The target was the twin-arginine translocation pathway signal protein from Bosea: MLDRRALIASALAAATIALAGCQTTTPIAAGMPIAAVRVDASRLAELGVGPYAGRIRAIVQAELDRALAPNGQRGGAVVTVALRSLFLSAYVGSAIDDGEGSDHLESLTTVTGADGRVLATYPINSSNGSGDAGAWYAPGLTDKRIDLLAHNHALWIIRAVRG

The starting binder was a nanobody, numbered sequentially along its chain: EVQLVESGGGLVQAGGSLRLSCAASGFTSDFDFMYWYRQAPGKQRVVVASIIDDAPTTYSNSVKGRFTISRDNAKNTVYLQMNSLKPEDTAVYYCARRDLDDETGPLHWGQGTQVTVSS

All structures and binding outcomes described here were predicted by computation, and none was measured.

## Round 1: positions 52 and 58

The binder's CDR2 received I to L at position 52 and T to Y at position 58. I52 had rested against the target's A62, while T58 only grazed its R66. The variant ranked worse than the starting design, which remained the current lead. It could not be placed reliably on the target, so no contacts explained the loss.

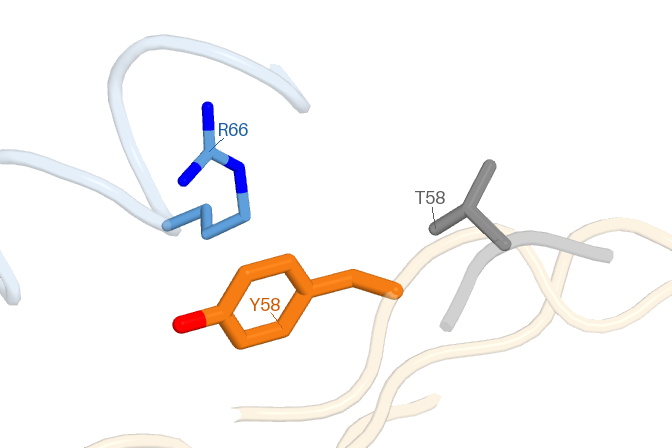
T to Y at binder position 58 near target R66, with the old side chain in gray, the new one in orange and the target in blue. The close-ups each come from a single predicted structure, whose polar contacts are dashed; the discussion ignores those that don't recur across predictions.

## Round 2: positions 50, 106 and 107

The replacements were S to W at position 50, P to W at position 106 and L to Y at position 107. S50 had brushed target R66, P106 had skimmed target A35 and G72, and L107 had lain against target D65 and P70. Predicted affinity fell. No dependable complex emerged, perhaps because three aromatic rings needed more room than the interface offered.

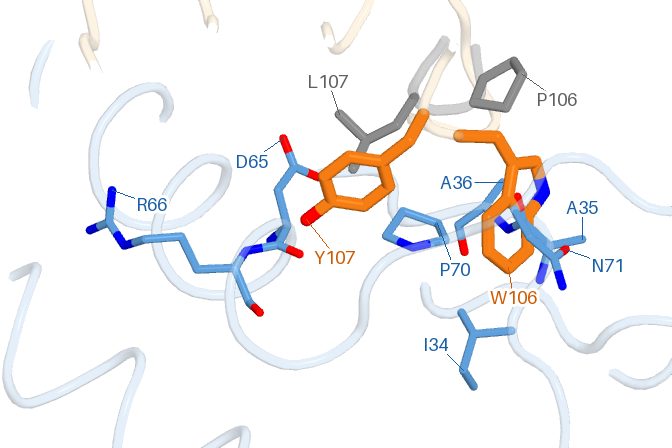
L to Y at position 107 and P to W at position 106, overlaid on the lead's pose near target A35, D65 and P70.

## Round 3: positions 34, 58 and 98

This round combined M to E at position 34, T to Y at position 58 and R to H at position 98. M34 had no steady partner and T58 only a marginal one in target R66, but R98 had leaned on target Q61 and formed a salt bridge with target D65. The design came out behind in the prediction. Its placement was uncertain, though histidine, shorter than arginine and mostly neutral, would probably weaken that bridge.

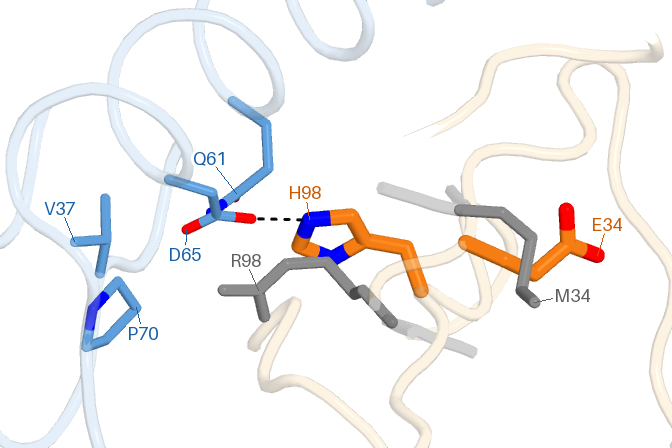
R to H at position 98 and M to E at position 34, with target Q61 and D65.

## Round 4: positions 33 and 35

CDR1 took F to H at position 33 and Y to H at position 35. F33 had covered A58, Q61 and A62 on a target helix. Y35 had touched D65 and R66 on the same helix and hydrogen-bonded to D65. The pair was predicted to be harmful. The binding geometry was unresolved, but smaller, more polar rings plausibly covered the helix less well.

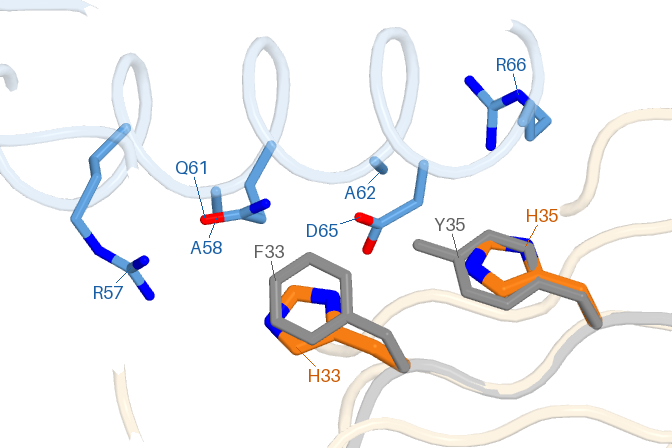
F to H at position 33 and Y to H at position 35, overlaid on the lead's pose near target A58, A62 and D65.

## Round 5: positions 58, 98 and 106

T to Q at position 58 came with R to H at position 98 and P to Q at position 106. Of the old residues, only R98 had substantial contacts, with target Q61 and D65. This variant ranked worse than the lead. No clear binding mode was found, and loss of the arginine's charge was again a possible cause.

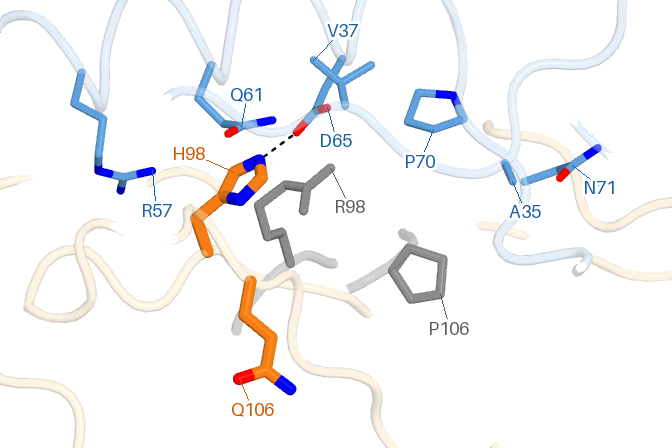
R to H at position 98 and P to Q at position 106, with target A35, Q61 and D65.

## Round 6: positions 104 and 107

CDR3 received T to G at position 104 and L to I at position 107. T104 had just reached target A36, and L107 had sat against target D65 and P70. Predicted affinity dropped. With no trustworthy structure, the cause stayed open: glycine may have loosened the loop, or isoleucine, which branches closer to the backbone, may have fitted less well.

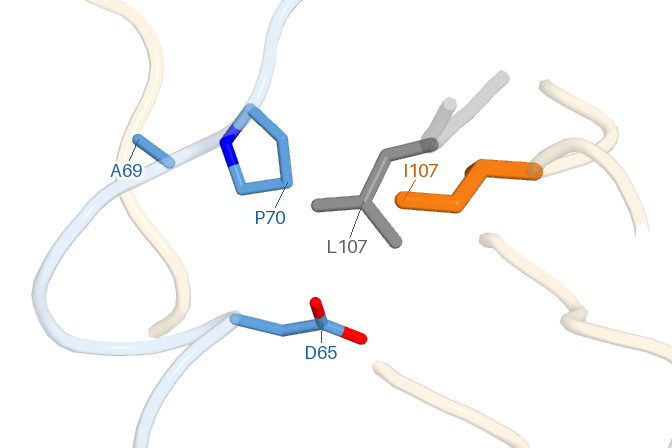
L to I at position 107, with target D65, A69 and P70.

## Round 7: positions 58 and 104

T to Y at position 58 was paired with T to D at position 104. The threonines had made only glancing contact with target R66 and A36, respectively. The prediction put the variant behind the lead. Its position on the target was unclear, and such faint original contacts did not explain the result.

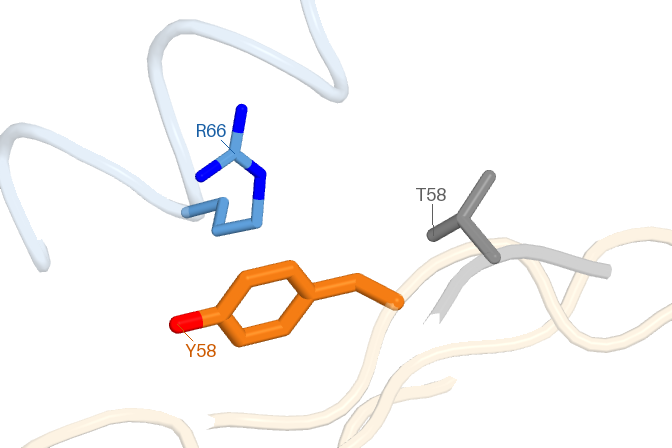
T to Y at position 58, beside target R66.

## Round 8: positions 50, 98 and 104

The replacements were S to F at position 50, R to N at position 98 and T to G at position 104. S50 and T104 had grazed target R66 and A36, while R98 had engaged target Q61 and D65. Together the changes were predicted to be harmful. The complex was poorly defined, but a short, neutral asparagine could not have kept the salt bridge, which may have contributed.

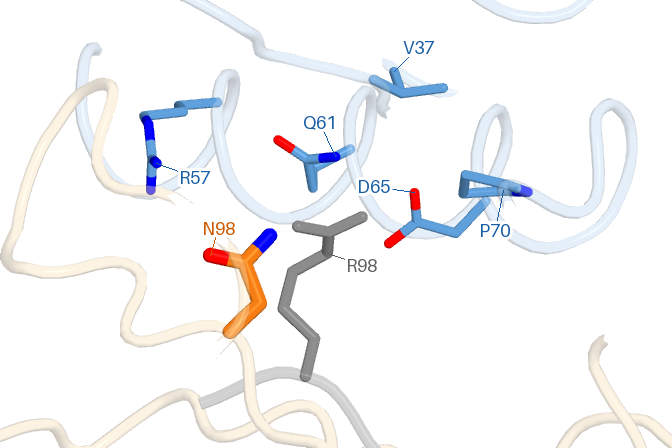
R to N at position 98, with target V37, Q61 and D65.

## Round 9: positions 33 and 98

F to I at position 33 accompanied R to Y at position 98. Both old residues had touched target Q61, with F33 also covering target A58 and A62 and R98 pairing with target D65. The design ranked worse. No reliable arrangement emerged to separate the effect of the lost charge from that of the smaller side chain at position 33.

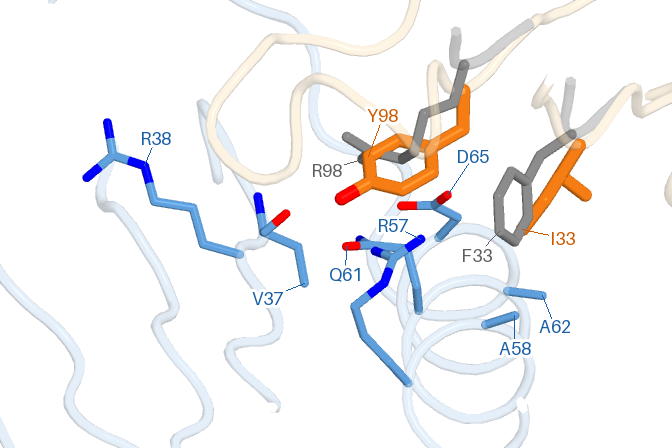
R to Y at position 98 and F to I at position 33, overlaid on the lead's pose near target Q61, A62 and D65.

## Round 10: positions 35 and 107

This round made Y to I at position 35 and L to V at position 107. Both old residues had lain against target D65, with Y35 also meeting target R66 and L107 meeting target P70. Predicted affinity fell. The new contacts could not be established, but both side chains were shorter, and losing the tyrosine's hydrogen bond to D65 may have mattered.

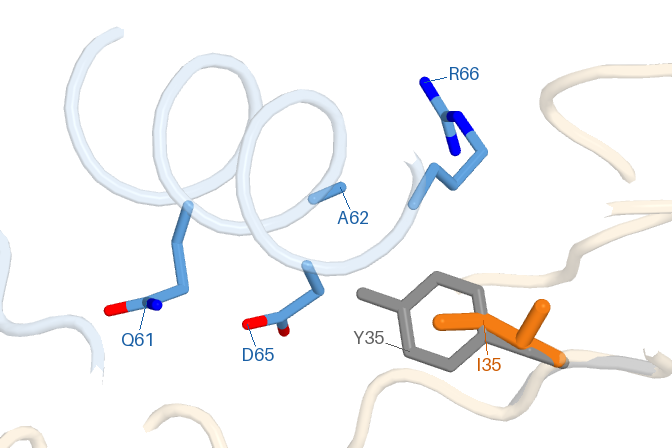
Y to I at position 35, overlaid on the lead's pose near target D65 and R66.

## Round 11: positions 33, 100 and 106

The binder took F to R at position 33, L to D at position 100 and P to Y at position 106. F33 had covered target A58, Q61 and A62, whereas L100 had only brushed target R57, and P106 target A35 and G72. The variant came out behind in the prediction. It found no convincing placement, possibly because a charged side chain suited the target's alanine patch poorly.

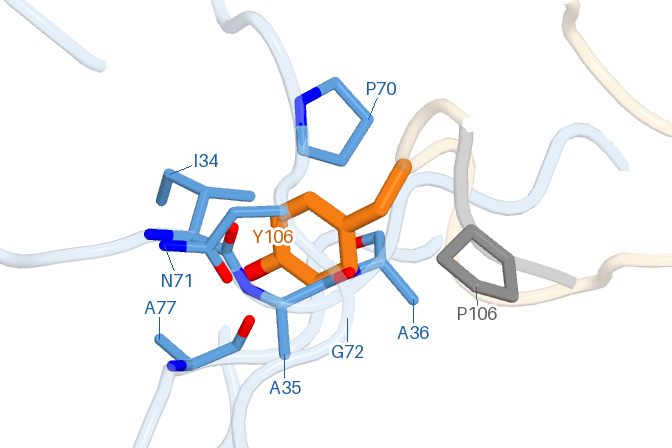
P to Y at position 106, overlaid on the lead's pose near target A35, P70 and G72.

## Round 12: positions 58, 98 and 104

T to Y at position 58, R to Y at position 98 and T to D at position 104 were combined. The threonines had lightly touched target R66 and A36, and R98 had bridged to target D65. The combination ranked worse, leaving the starting design as the current lead. Its geometry was uncertain. The lost bridge was probably not the only cost, since the other two replacements had fallen behind in round 7 with R98 intact.

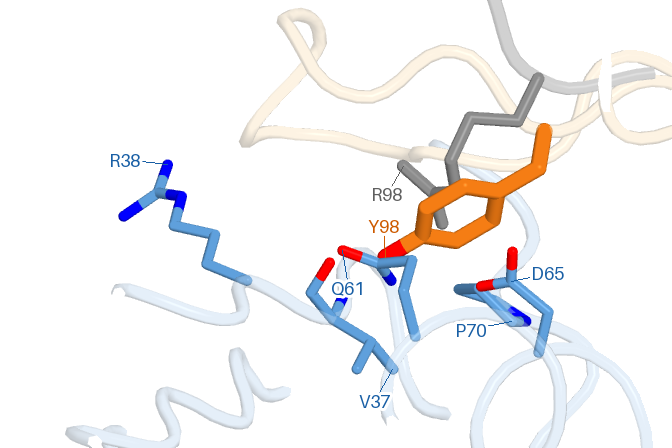
R to Y at position 98, overlaid on the lead's pose near target Q61 and D65.

## Round 13: positions 33 and 57

F to I at position 33 was paired with T to I at position 57. F33 had covered target A58, Q61 and A62, while T57 had no steady contact. Predicted affinity rose sharply, and the variant became the current lead.

I33 kept the same partners, and I57 met target I59. The binder also shifted on the target. Its F31 reached target G54, its T58 settled against target E63, its I52 moved from target A62 to A58, and its Y35 left target R66. A smaller side chain at position 33 may have let the binder reseat while I57 added a hydrophobic contact, although neither replacement was tested alone.

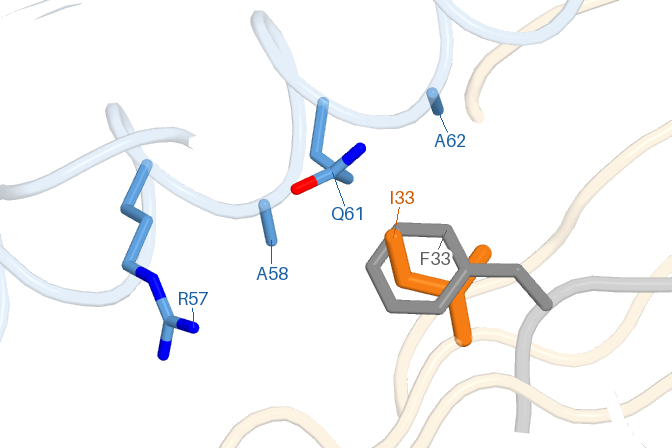
F to I at position 33, with target A58, Q61 and A62.

## Round 14: positions 52, 57 and 98

The new lead received I to L at position 52, I to D at position 57 and R to L at position 98. I52 had touched target A58, I57 target I59, and R98 target Q61 and D65. The design ranked far worse and was dropped. No dependable complex was modelled. Removing the salt bridge while putting a charge beside the hydrophobic I59 was a likely explanation.

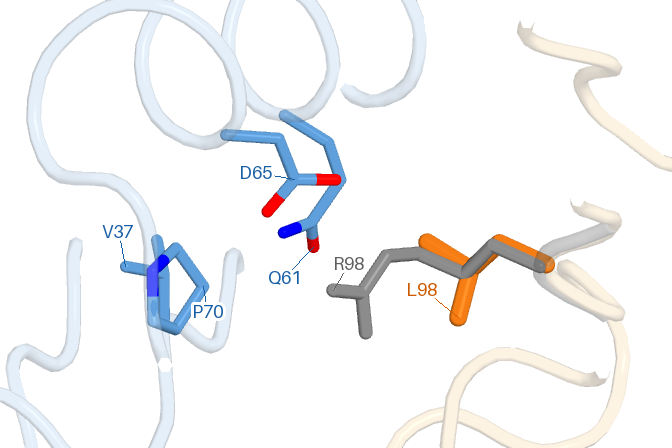
R to L at position 98, overlaid on the lead's pose near target Q61 and D65.

## Round 15: positions 52, 54 and 58

CDR2 took I to L at position 52, D to G at position 54 and T to Y at position 58. I52 had rested on target A58 and T58 on target A62 and E63, while D54 had no steady partner. The variant came out far ahead in the prediction and became the current lead.

L52 stayed on target A58, the backbone of binder G54 hydrogen-bonded to target R55, and Y58 lay against target R66. Binder Y35 gained contact with target A62 and R66, and Y37 hydrogen-bonded to the backbone of target D65, as it had at the start. In exchange, binder F31, I33 and I57 lost touch with target G54, A58 and I59, respectively.

Glycine's flexibility may have let the loop approach R55, and a tyrosine ring offers a broad face to an arginine. The same replacements at positions 52 and 58 had ranked worse in round 1, suggesting that the glycine, the changes from round 13, or both made the difference.

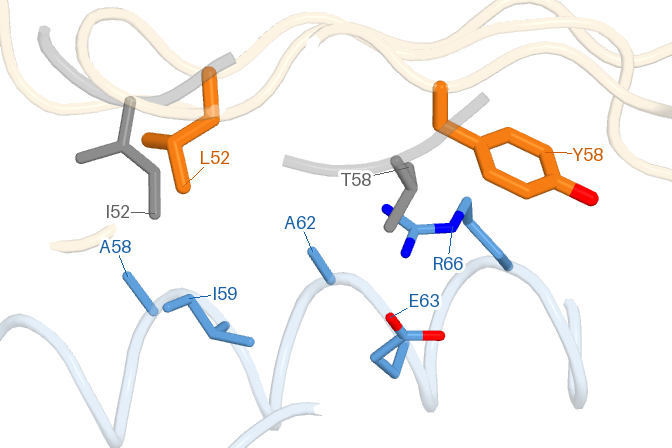
T to Y at position 58 and I to L at position 52, with target A58, A62 and R66.

## Round 16: positions 52 and 57

L to I at position 52 came with I to P at position 57. L52 had rested on target A58, and I57 no longer had a steady contact. The pair was predicted to be harmful, so the lead was kept. I52 only grazed A58, and P57 found no steady partner. Binder G54 lost its hydrogen bond to target R55, and Y35 its contact with target A62. Proline's rigidity or isoleucine's branching may have reshaped CDR2.

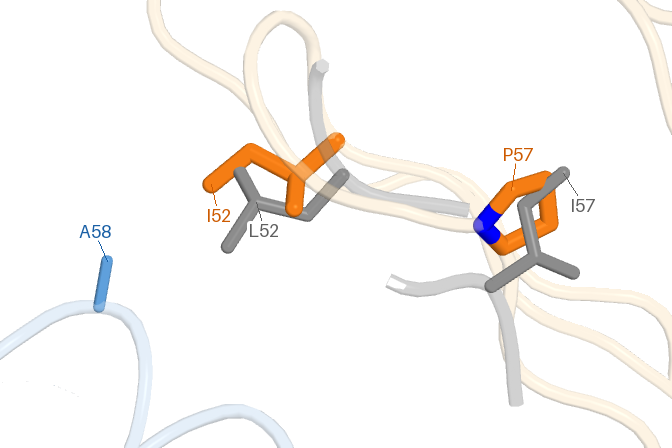
L to I at position 52 and I to P at position 57, with target A58.

## Round 17: positions 32, 98 and 104

The replacements were D to I at position 32, R to E at position 98 and T to D at position 104. D32 had no steady contact, and T104 had skimmed target R38. R98 had touched target Q61, bridged to D65 and hydrogen-bonded to the backbone of V37. Predicted affinity fell steeply, and the lead stood. The variant could not be placed reliably, but glutamate would be expected to repel target D65.

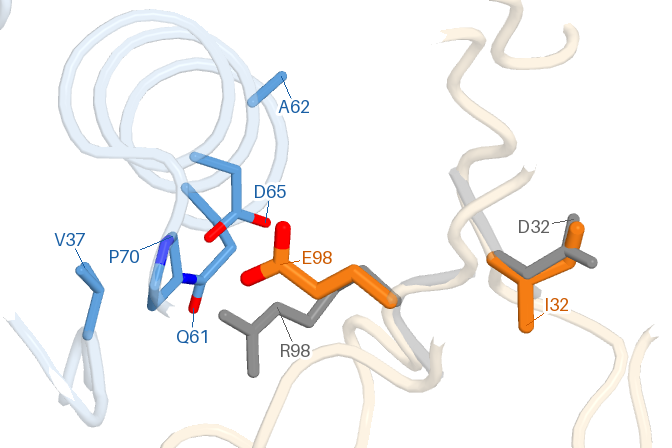
R to E at position 98 and D to I at position 32, overlaid on the lead's pose near target V37, Q61 and D65.

## What the predictions favored

The best design came from round 15. It ranked far better than the start, and its interface was predicted with confidence. It carried F to I at position 33, I to L at position 52, D to G at position 54, T to I at position 57 and T to Y at position 58.

Its sequence was: EVQLVESGGGLVQAGGSLRLSCAASGFTSDFDIMYWYRQAPGKQRVVVASILDGAPIYYSNSVKGRFTISRDNAKNTVYLQMNSLKPEDTAVYYCARRDLDDETGPLHWGQGTQVTVSS

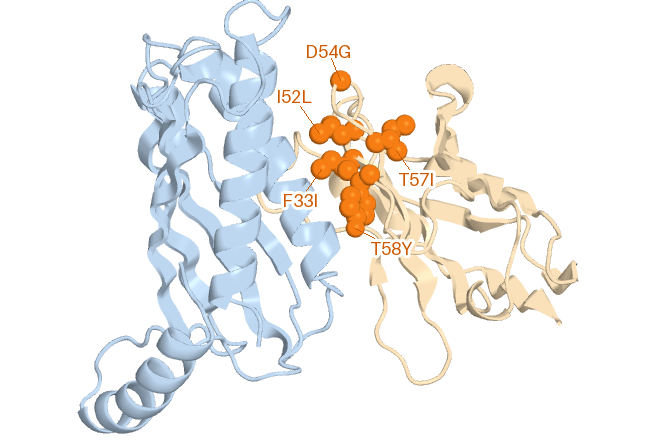
The whole final complex, with the target in pale blue, the binder in pale orange and side chains that differ from the start as orange spheres.

The predictions favored a binder that followed the target helix from R55 to R66 and surrounded D65. That aspartate took a salt bridge from the binder's R98, hydrogen bonds from Y35 and Y37, and close contact from L107. Aliphatic side chains at binder positions 33 and 52 suited target A58, Q61 and A62, while glycine at position 54 offered its backbone to target R55. Target R66 was met by binder Y35, V47 and Y58, with a hydrogen bond from the small S50. At the edges, binder L100 and E103 engaged target R57, and W109 met target A69 and P70.

The predictions disfavored every variant that replaced binder R98, Y35 or L107, put histidine or arginine at position 33, or put an aromatic ring at position 50. None of these changes was tested alone, and some replacements that lost in one combination won in another. The favored pattern was to keep the arginine, tyrosines and leucine around target D65, use a compact hydrophobic residue at position 33, and adjust the fit through CDR2.